# Fitting a Minibinder to a Thermotogae Protein

The target is a DNA polymerase beta-like N-terminal domain-containing protein from Thermotogae.

Target sequence: MENRKEKKASKRELSESFILLARLLEILRENPFKIRTYRFAARMIRNLPNETLTVRDIEELGKIKGIGKAIVKKSLEFLEKGEIGKLTEVKASFPDPILKLAIETKLPSKVIAVLWKDYDITTPEGILEFINNFKEVLKITESEKRKIKALFI

Starting binder sequence: MKKFIKRLAKKYAKNDEDSAAEILKKMAKELREYFKENGLTDEDDFHFDLIHAAAGVAALAFKRRQQ

Backbone model:
């Protein structure tokens, strides 16, 4: 007797995975069209009526203009494995402190890219140097500043 | 534009006399003058360019202190 269960995934988690993928690609200064496509996919997924997604829901997602086969394939992969393989691959290319900033904070992706790509600030100490001295230019709250500092204690 | 921002960061990374807040104020003044001289009026560009300069100052000052 075969044990068959319909695979299900959180709508929120899938949408957040595409948002994070788009954000990491933006930090890498990758193709803007691809970044917009992932953000569009995240928005369409969030607008789906059910909080739990099935294979059928993802097939229906693929009927939306602007949602291509690549998005559907990645969404099915998430349903099966709990993560998008491309996202895992991209995460592996990030220095750990930069990845923490991208995941755990609301710092704009462009700012994170400047730190890493323009000035090679990839250590907790270097990030804290910038935040502690120049937070005012970032227009971030003390709460957000404390959150960033807590990441690197 | 990148050349100006990098020169601004290099100039102020060597400033040991002023606080970070004073450095930011002085850089903002020079950047505003640059924008006026070049007919640039986008405030989002101004704000981002100032962030870029501040990151440059932090990076260059941090590297200098590690020597």
């Amino acid at each position: 007797m075969e044990n068959r269960k319909e695979k299900k995934a959180s709508k929120r988690e899938l949408s957040e995975s595409f948002i994070l993928l788009a954000r990491l690609l933006e930090i890498l200064r990758e193709n803007p069209f691809k970044i917009r496509t992932y953000r569009f996919a995240a928005r369409m997924i969030r607008n789906l009526p059910n909080e739990t997604l099935t294979v059928r829901d993802i097939e229906e997602l693929g009927k939306i203009k602007g949602i291509g086969k690549a998005i559907v394939k990645k969404s099915l992969e998430f349903l099966e494995k709990g993560e998008i393989g491309k996202l895992t691959e991209v995460k592996a290319s990030f220095p750990d402190p930069i990845l923490k900033l991208a995941i755990e904070t609301k710092l704009p992706s462009k700012v994170i890219a400047v730190l890493w790509k323009d000035y090679d600030i990839t250590t907790p100490e270097g990030i804290l140097e910038f935040i502690n001295n120049f937070k005012e230019v970032l227009k971030i709250t003390e709460s957000e500043k404390r959150k960033i500092k807590a990441l690197f204690i | 534009m990148k050349k100006f921002i990098k020169r601004l960061a290099k100039k102020y990374a060597k400033n040991d006399e002023d606080s970070a807040a004073e450095i930011l104020k002085k850089m903002a003044k020079e950047l505003r003058e640059y924008f006026k001289e070049n007919g640039l009026t986008d405030e989002d560009d101004f704000h981002f360019d100032l962030i870029h300069a501040a990151a440059g100052v932090a990076a260059l000052a941090f590297k200098r202190r590690q020597q």

All structures and changes in binding described here are computed predictions, not measurements.

## Helix 3 and the surface around the target's Phe134

Step 1 gives the binder glycine in place of Ala9, phenylalanine in place of Ala58 and lysine in place of Ala61. Ala9, in helix 1, grazes the target's Tyr119. In helix 3, Ala58 rests on the target's Glu129, Phe130 and Phe134, while Ala61 has no lasting contact. When these swaps are modeled, the complex is destabilized, so the starting sequence remains the working design. Phe58 adds the target's Ile121 and Gly126, but the binder's His52 and Val57 each lose a contact, perhaps because the ring props up the helix.

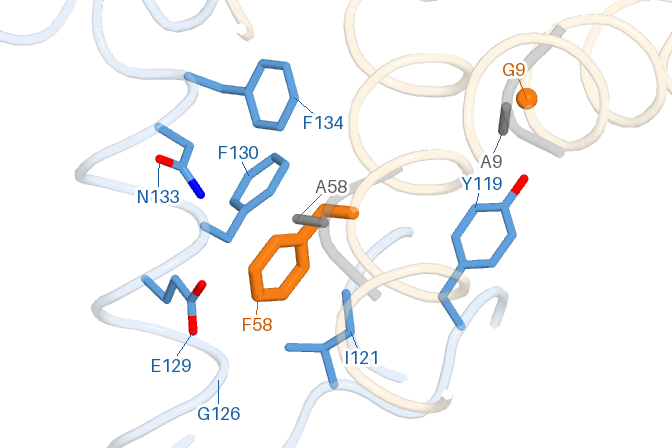
Phe58 and Gly9 with target Tyr119, Phe130 and Phe134; in close-ups, old side chains are gray, new ones orange and target residues blue. Dashes in these pictures mark polar contacts in a single prediction; the discussion ignores those that don't recur across predictions.

Step 2 puts phenylalanine in place of Leu24, lysine in place of Ile51 and serine in place of Ala58. Leu24, in helix 2, touches the target's Val137, and Ile51, in helix 3, lies against Val111, Val137 and Leu138. Against the working design, the variant ranks far lower for predicted binding and has no reliable docked arrangement. Burying a lysine among nonpolar side chains is one plausible cost.

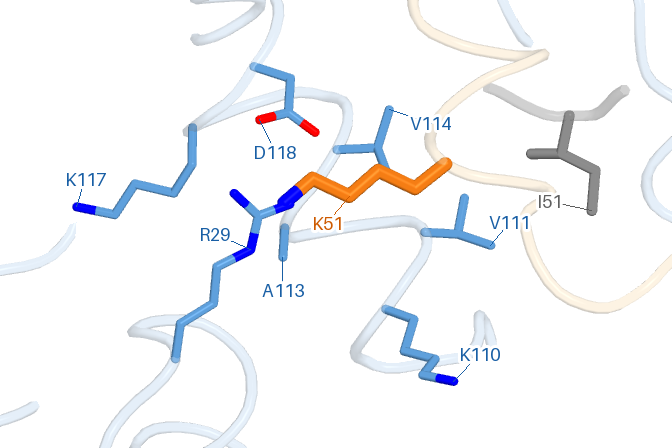
Lys51, overlaid on the earlier pose, with target Val111 and Val114.

Step 3 tries aspartate in place of Ala58, arginine in place of Ala59 and asparagine in place of Arg65. Ala59 contacts the target's Tyr119 and Ile121, and Arg65 forms a salt bridge with its Glu129. For predicted binding, the combination is highly detrimental, leaving the binder's placement uncertain. It probably forces charges into tight spaces while sacrificing an ion pair.

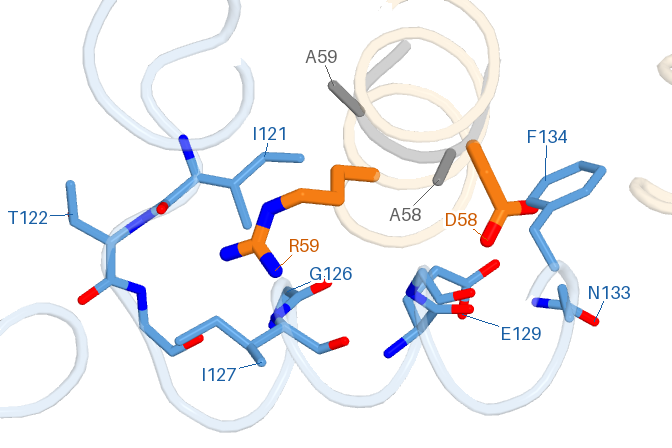
Asp58 and Arg59, overlaid on the earlier pose, with target Ile121, Glu129 and Phe130.

Step 4 uses leucine in place of Ala20, phenylalanine in place of His47 and methionine in place of Phe48. Ala20, in helix 2, meets the target's Asn133 and Phe134. His47 hydrogen-bonds to the target backbone at Val137 and touches Lys139, while Phe48 covers Lys110 and Val114. On this prediction, binding would be much weaker, with no dependable pose. A phenylalanine side chain cannot supply histidine's hydrogen bond, which may be part of the reason.

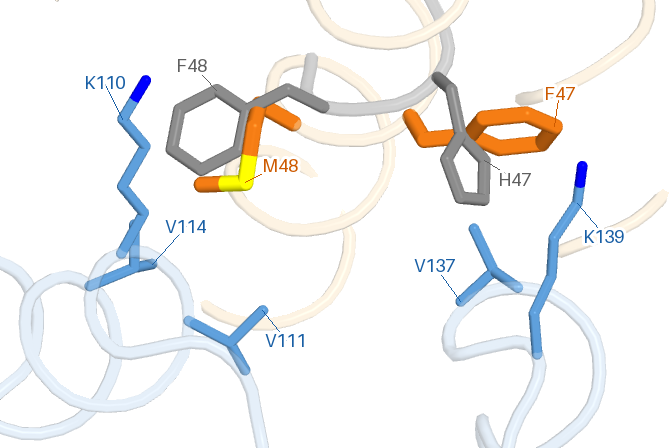
Met48 and Phe47 with target Lys110, Val114, Val137 and Lys139.

Step 5 brings tryptophan in place of Ala20, asparagine in place of Leu50 and lysine in place of Arg65. Leu50, in helix 3, leans on the target's Val137. Predicted binding deteriorates sharply, and the docking becomes doubtful. Tryptophan may crowd the target's Phe134, or asparagine may leave Val137 poorly covered.

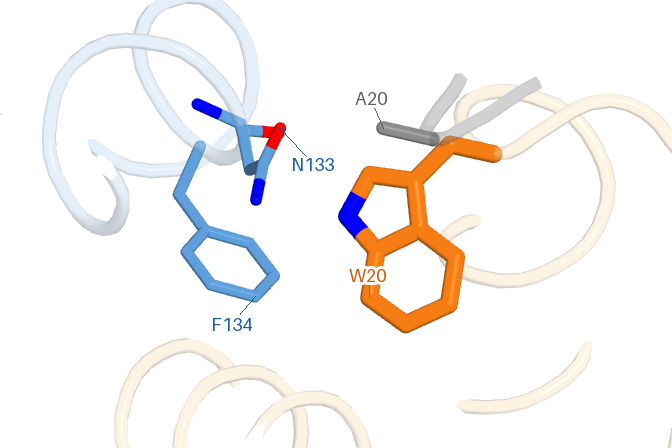
Trp20 with target Asn133 and Phe134.

Step 6 is a single swap, tyrosine in place of Ala58, the small residue over the target's Phe130 and Phe134. In the model, the complex is destabilized. Tyr58 reaches the target's Ile121 and hydrogen-bonds to Glu129 and the Gly126 backbone, but the binder's Ala59 loses Ile121 and its Phe62 loses Glu125. As in step 1, a ring here seems to gain contacts at its neighbors' expense.

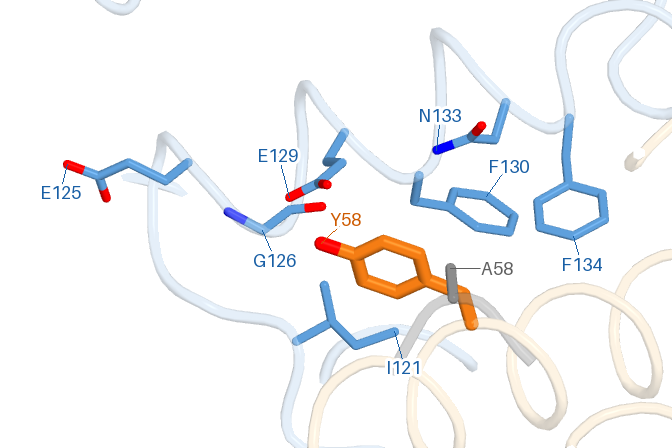
Tyr58 with target Ile121, Gly126, Glu129 and Phe130.

## The middle of helix 3

Step 7 places leucine in place of His52, which lies against the target's Val114 and both touches and hydrogen-bonds to Asp118 and Tyr119. The variant ranks far below the working design for predicted binding, with no credible pose. Leucine offers nonpolar surface but no side-chain hydrogen bonds, so those bonds probably help position the helix.

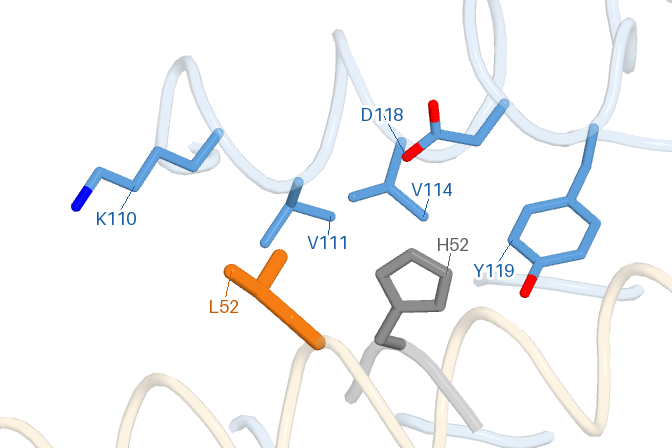
Leu52 with target Val114, Asp118 and Tyr119.

Step 8 tests asparagine in place of Leu50, the neighbor of the target's Val137, on its own. The swap is severely detrimental to predicted binding, and the binder finds no settled position. It could therefore account for step 5 by itself. A short polar amide is probably a poor partner for valine, and it also favors a helix less than leucine does.

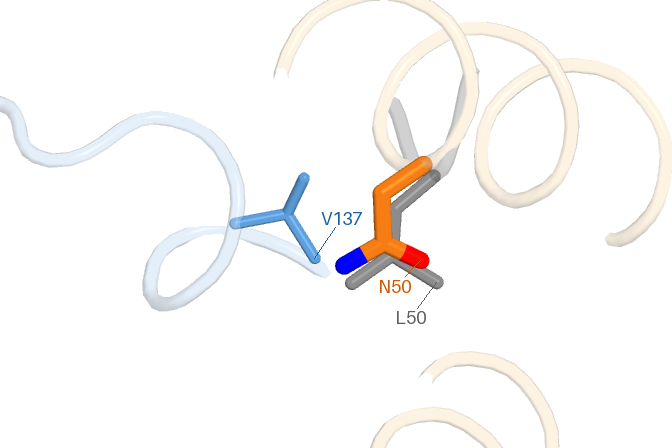
Asn50 with target Val137.

Step 9 combines leucine in place of Ala54, threonine in place of Ala55 and lysine in place of Gly56. Ala54 sits on the target's Phe134, Ala55 meets Tyr119 and Phe130, and Gly56 brushes Tyr119. Binding is predicted to be much weaker, with no trustworthy arrangement. Three adjacent enlargements may exceed the available room.

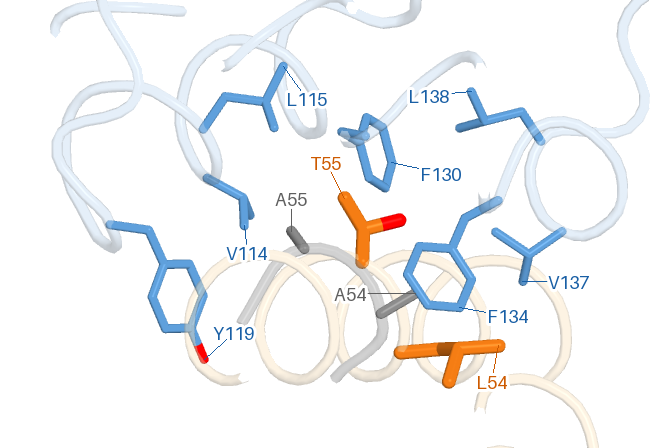
Thr55 and Leu54, overlaid on the earlier pose, with target Tyr119, Phe130 and Phe134.

Step 10 has glutamate in place of Phe48, leucine in place of Ala54 and valine in place of Gly56, changing residues that face the target's Val114, Phe134 and Tyr119, respectively. Predicted binding falls steeply, and the pose is unresolved. Besides possible crowding, glutamate replaces a broad nonpolar ring with a charge.

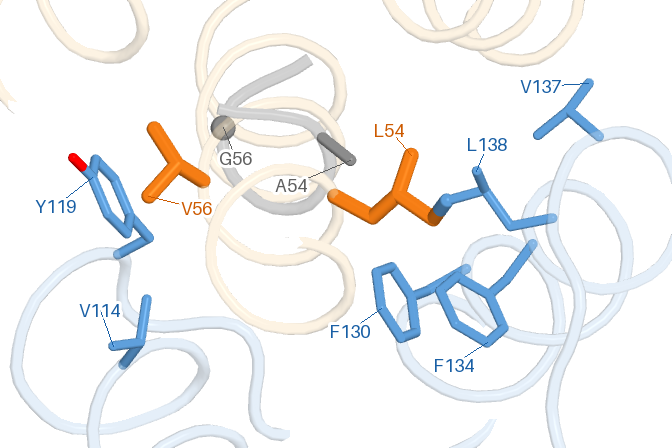
Leu54 and Val56 with target Tyr119, Phe130 and Phe134.

Step 11 introduces isoleucine in place of Ala54, leucine in place of Gly56 and leucine in place of Arg65, the salt-bridge partner of the target's Glu129. When modeled, the complex is greatly destabilized and lacks a convincing geometry. Steps 9 to 11 all enlarge positions 54 and 56 together, suggesting that at least one needs to stay small.

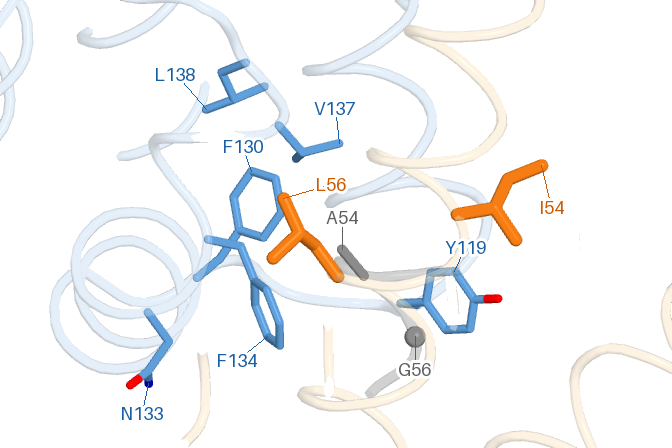
Ile54 and Leu56, overlaid on the earlier pose, with target Tyr119 and Phe134.

## The flanks of helix 3

Step 12 puts phenylalanine in place of Leu60, which has no persistent contact with the target. The variant ranks higher for predicted binding and becomes the working design. Phe60 reaches the target's Tyr119, as does Lys6 from the binder's helix 1. The ring probably fills free space at the rim, where added bulk need not separate the proteins.

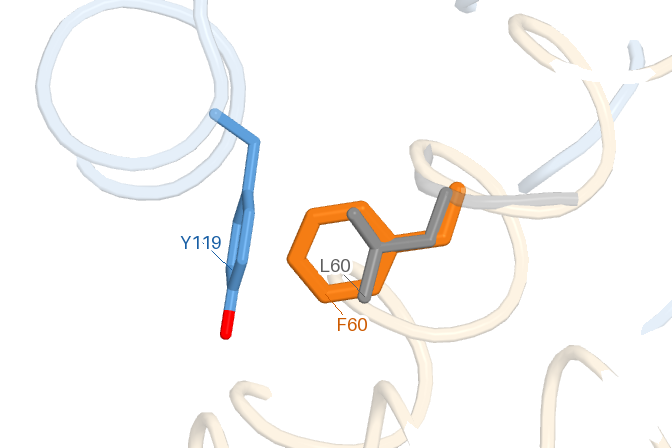
Phe60 with target Tyr119.

Step 13 tries tyrosine in place of Phe62, which spans the target's Glu125, Gly126 and Glu129. For predicted binding the swap is about neutral, so Phe62 stays. Tyr62 keeps the first two contacts and loses the third. Its hydroxyl gains no hydrogen bond to the target, so the shared ring probably does the work.

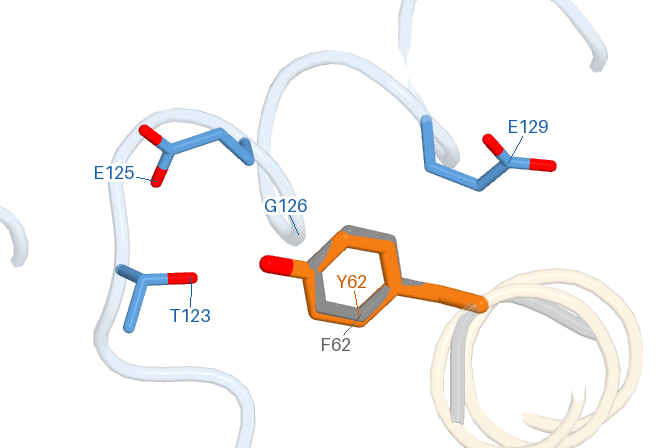
Tyr62 with target Glu125, Gly126 and Glu129.

Step 14 uses tryptophan in place of Leu50, beside the target's Val137. On this prediction, binding would be far weaker, and no reliable pose emerges. With asparagine also disfavored, the site seems to require leucine's size and shape as well as nonpolar character.

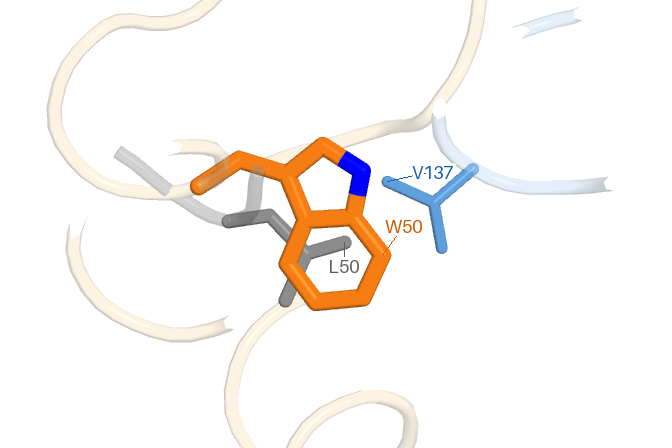
Trp50 with target Val137.

## Helices 1 and 2 alongside helix 3

Step 15 brings arginine in place of Lys6, asparagine in place of Ala20 and isoleucine in place of Ala55. Lys6 touches the target's Tyr119, Ala20 its Asn133 and Phe134, and Ala55 its Tyr119 and Phe130. Predicted binding improves, and all three swaps enter the working design.

Arg6 adds a hydrogen bond to the target backbone at Asp118, and Asn20 adds one to Asn133. Ile55 extends to the target's Val114 and Leu115, apparently filling a nonpolar hollow, while the binder's Leu24 gains Phe134. Each swap is plausible, but none can be credited alone.

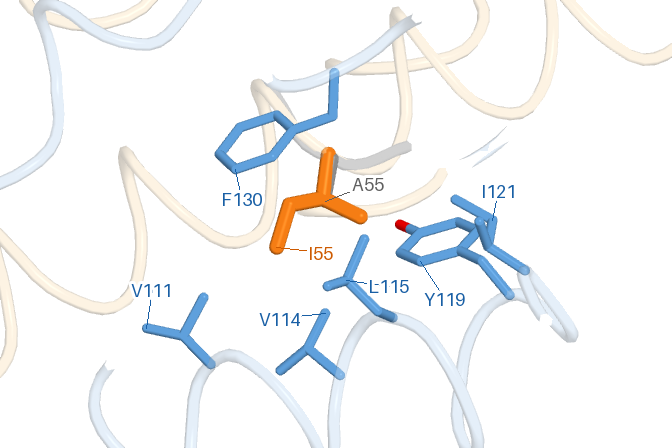
Ile55 with target Val114, Leu115, Tyr119 and Phe130.

Step 16 returns to tyrosine in place of Ala58, which still rests on the target's Glu129, Phe130 and Phe134. The modeled complex is strongly destabilized. Tyr58 makes the same hydrogen bonds as before, but the target's Asp118 loses a salt bridge from the binder's Lys2, the hydrogen bond from Arg6 and close packing from His52. These distant losses suggest that the ring tilts the whole binder.

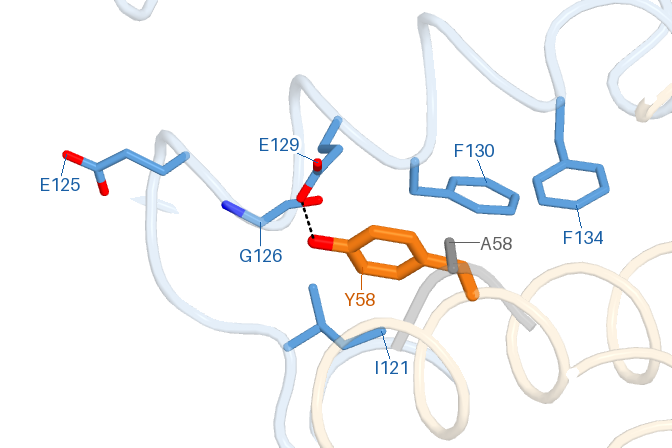
Tyr58 with target Gly126, Glu129, Phe130 and Phe134.

Step 17 joins serine in place of Asp42 and valine in place of His52 to tyrosine in place of Ala58. Asp42, in a loop, makes no stable target contact, while His52 touches the target's Val114, Asp118 and Tyr119. The variant ranks below the working design for predicted binding and is set aside. Val52 retains only Val114, Tyr58 repeats its hydrogen bonds, and Lys2 and Arg6 again lose their links to the target's Asp118. The contacts do not explain why the penalty is smaller than with Tyr58 alone.

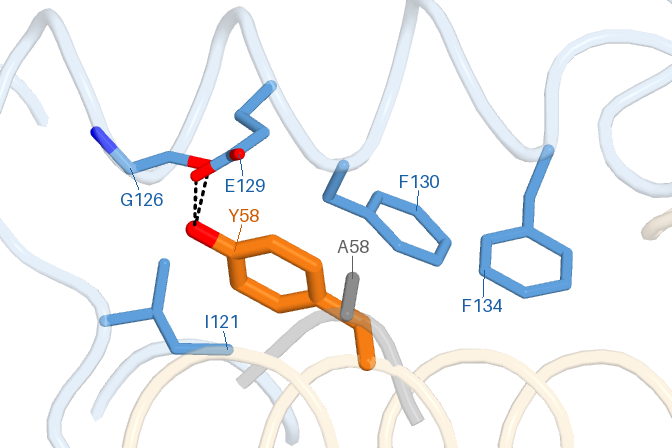
Tyr58 with target Ile121, Gly126, Glu129 and Phe134.

Step 18 has alanine in place of Ile5, serine in place of Ala21 and arginine in place of Ala61. Ile5 skims the target's Tyr119, Ala21 has no regular contact, and Ala61 now grazes Glu129. For predicted binding the combination is beneficial, and it becomes the working design.

Ala5 still skims the target's Tyr119, Ser21 brushes Glu136, and Arg61 lightly touches Glu129 and Phe134. The binder's Leu24 gains Glu136, but Lys2 loses its salt bridge and Asn20 no longer packs against Asn133. Arginine may complement the acidic surface nearby, though these small shifts do not clearly explain the gain.

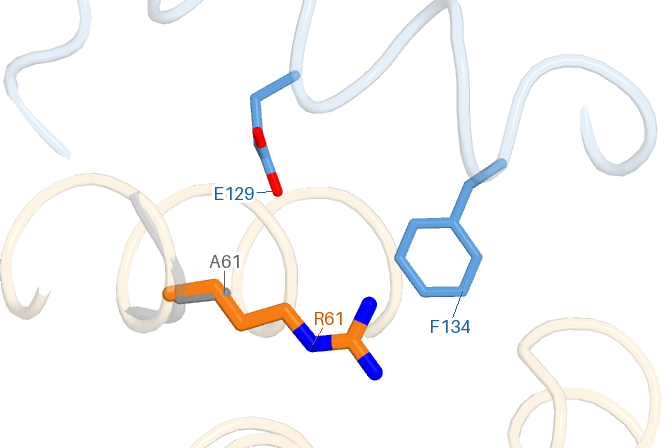
Arg61 with target Glu129 and Phe134.

Step 19 tests tyrosine in place of Phe48, which covers the target's Lys110 and Val114. Binding is predicted to be little different, so Phe48 stays. Tyr48 keeps both contacts, suggesting that the ring matters and the hydroxyl adds little.

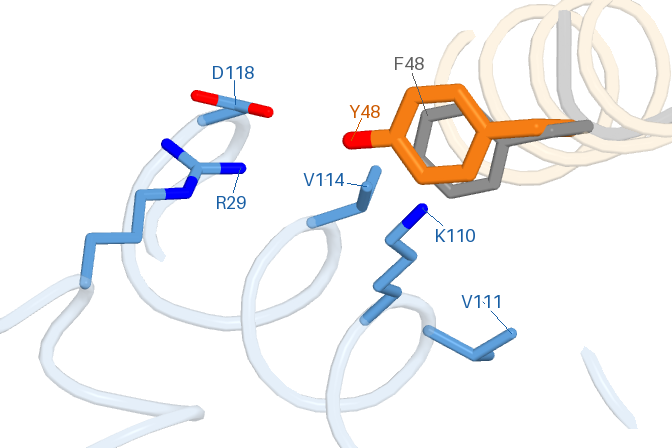
Tyr48 with target Lys110 and Val114.

## What the target wants

The best design comes from step 18 and carries Ala5, Arg6, Asn20, Ser21, Ile55, Phe60 and Arg61. It ranks far above the start for predicted binding, and its interface is modeled with confidence.

Final binder sequence: MKKFARRLAKKYAKNDEDSNSEILKKMAKELREYFKENGLTDEDDFHFDLIHAAIGVAAFRFKRRQQ

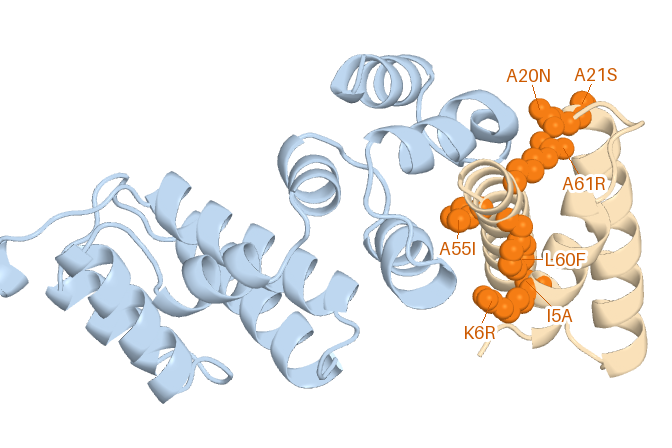
The final complex, with the target pale blue, the binder pale orange and side chains that differ from the start as orange spheres.

The predictions favor a closely fitted helix 3 with a nonpolar center: Leu50 and Ile51 against the target's Val137, Ile55 among its Val114, Leu115, Tyr119 and Phe130, and alanines at 54, 58 and 59. Aromatic rings suit the margins, with phenylalanine at 60 beside the target's Tyr119 and either phenylalanine or tyrosine at 48 and 62.

Around this center, the favored design pairs polar groups: His52 with the target's Asp118 and Tyr119, Arg6 with the Asp118 backbone, Asn20 with Asn133, His47 with the Val137 backbone and Arg65 with Glu129. Of these, only His52 is changed in isolation, so the evidence for it is firmest.

The predictions argue against a large ring at 58, a polar or oversized residue at 50 and a nonpolar replacement for His52. Less directly, they discourage charges in the center and enlarging 54 and 56 together. Added bulk is favored where it reaches unused target surface while leaving the neighboring contacts intact.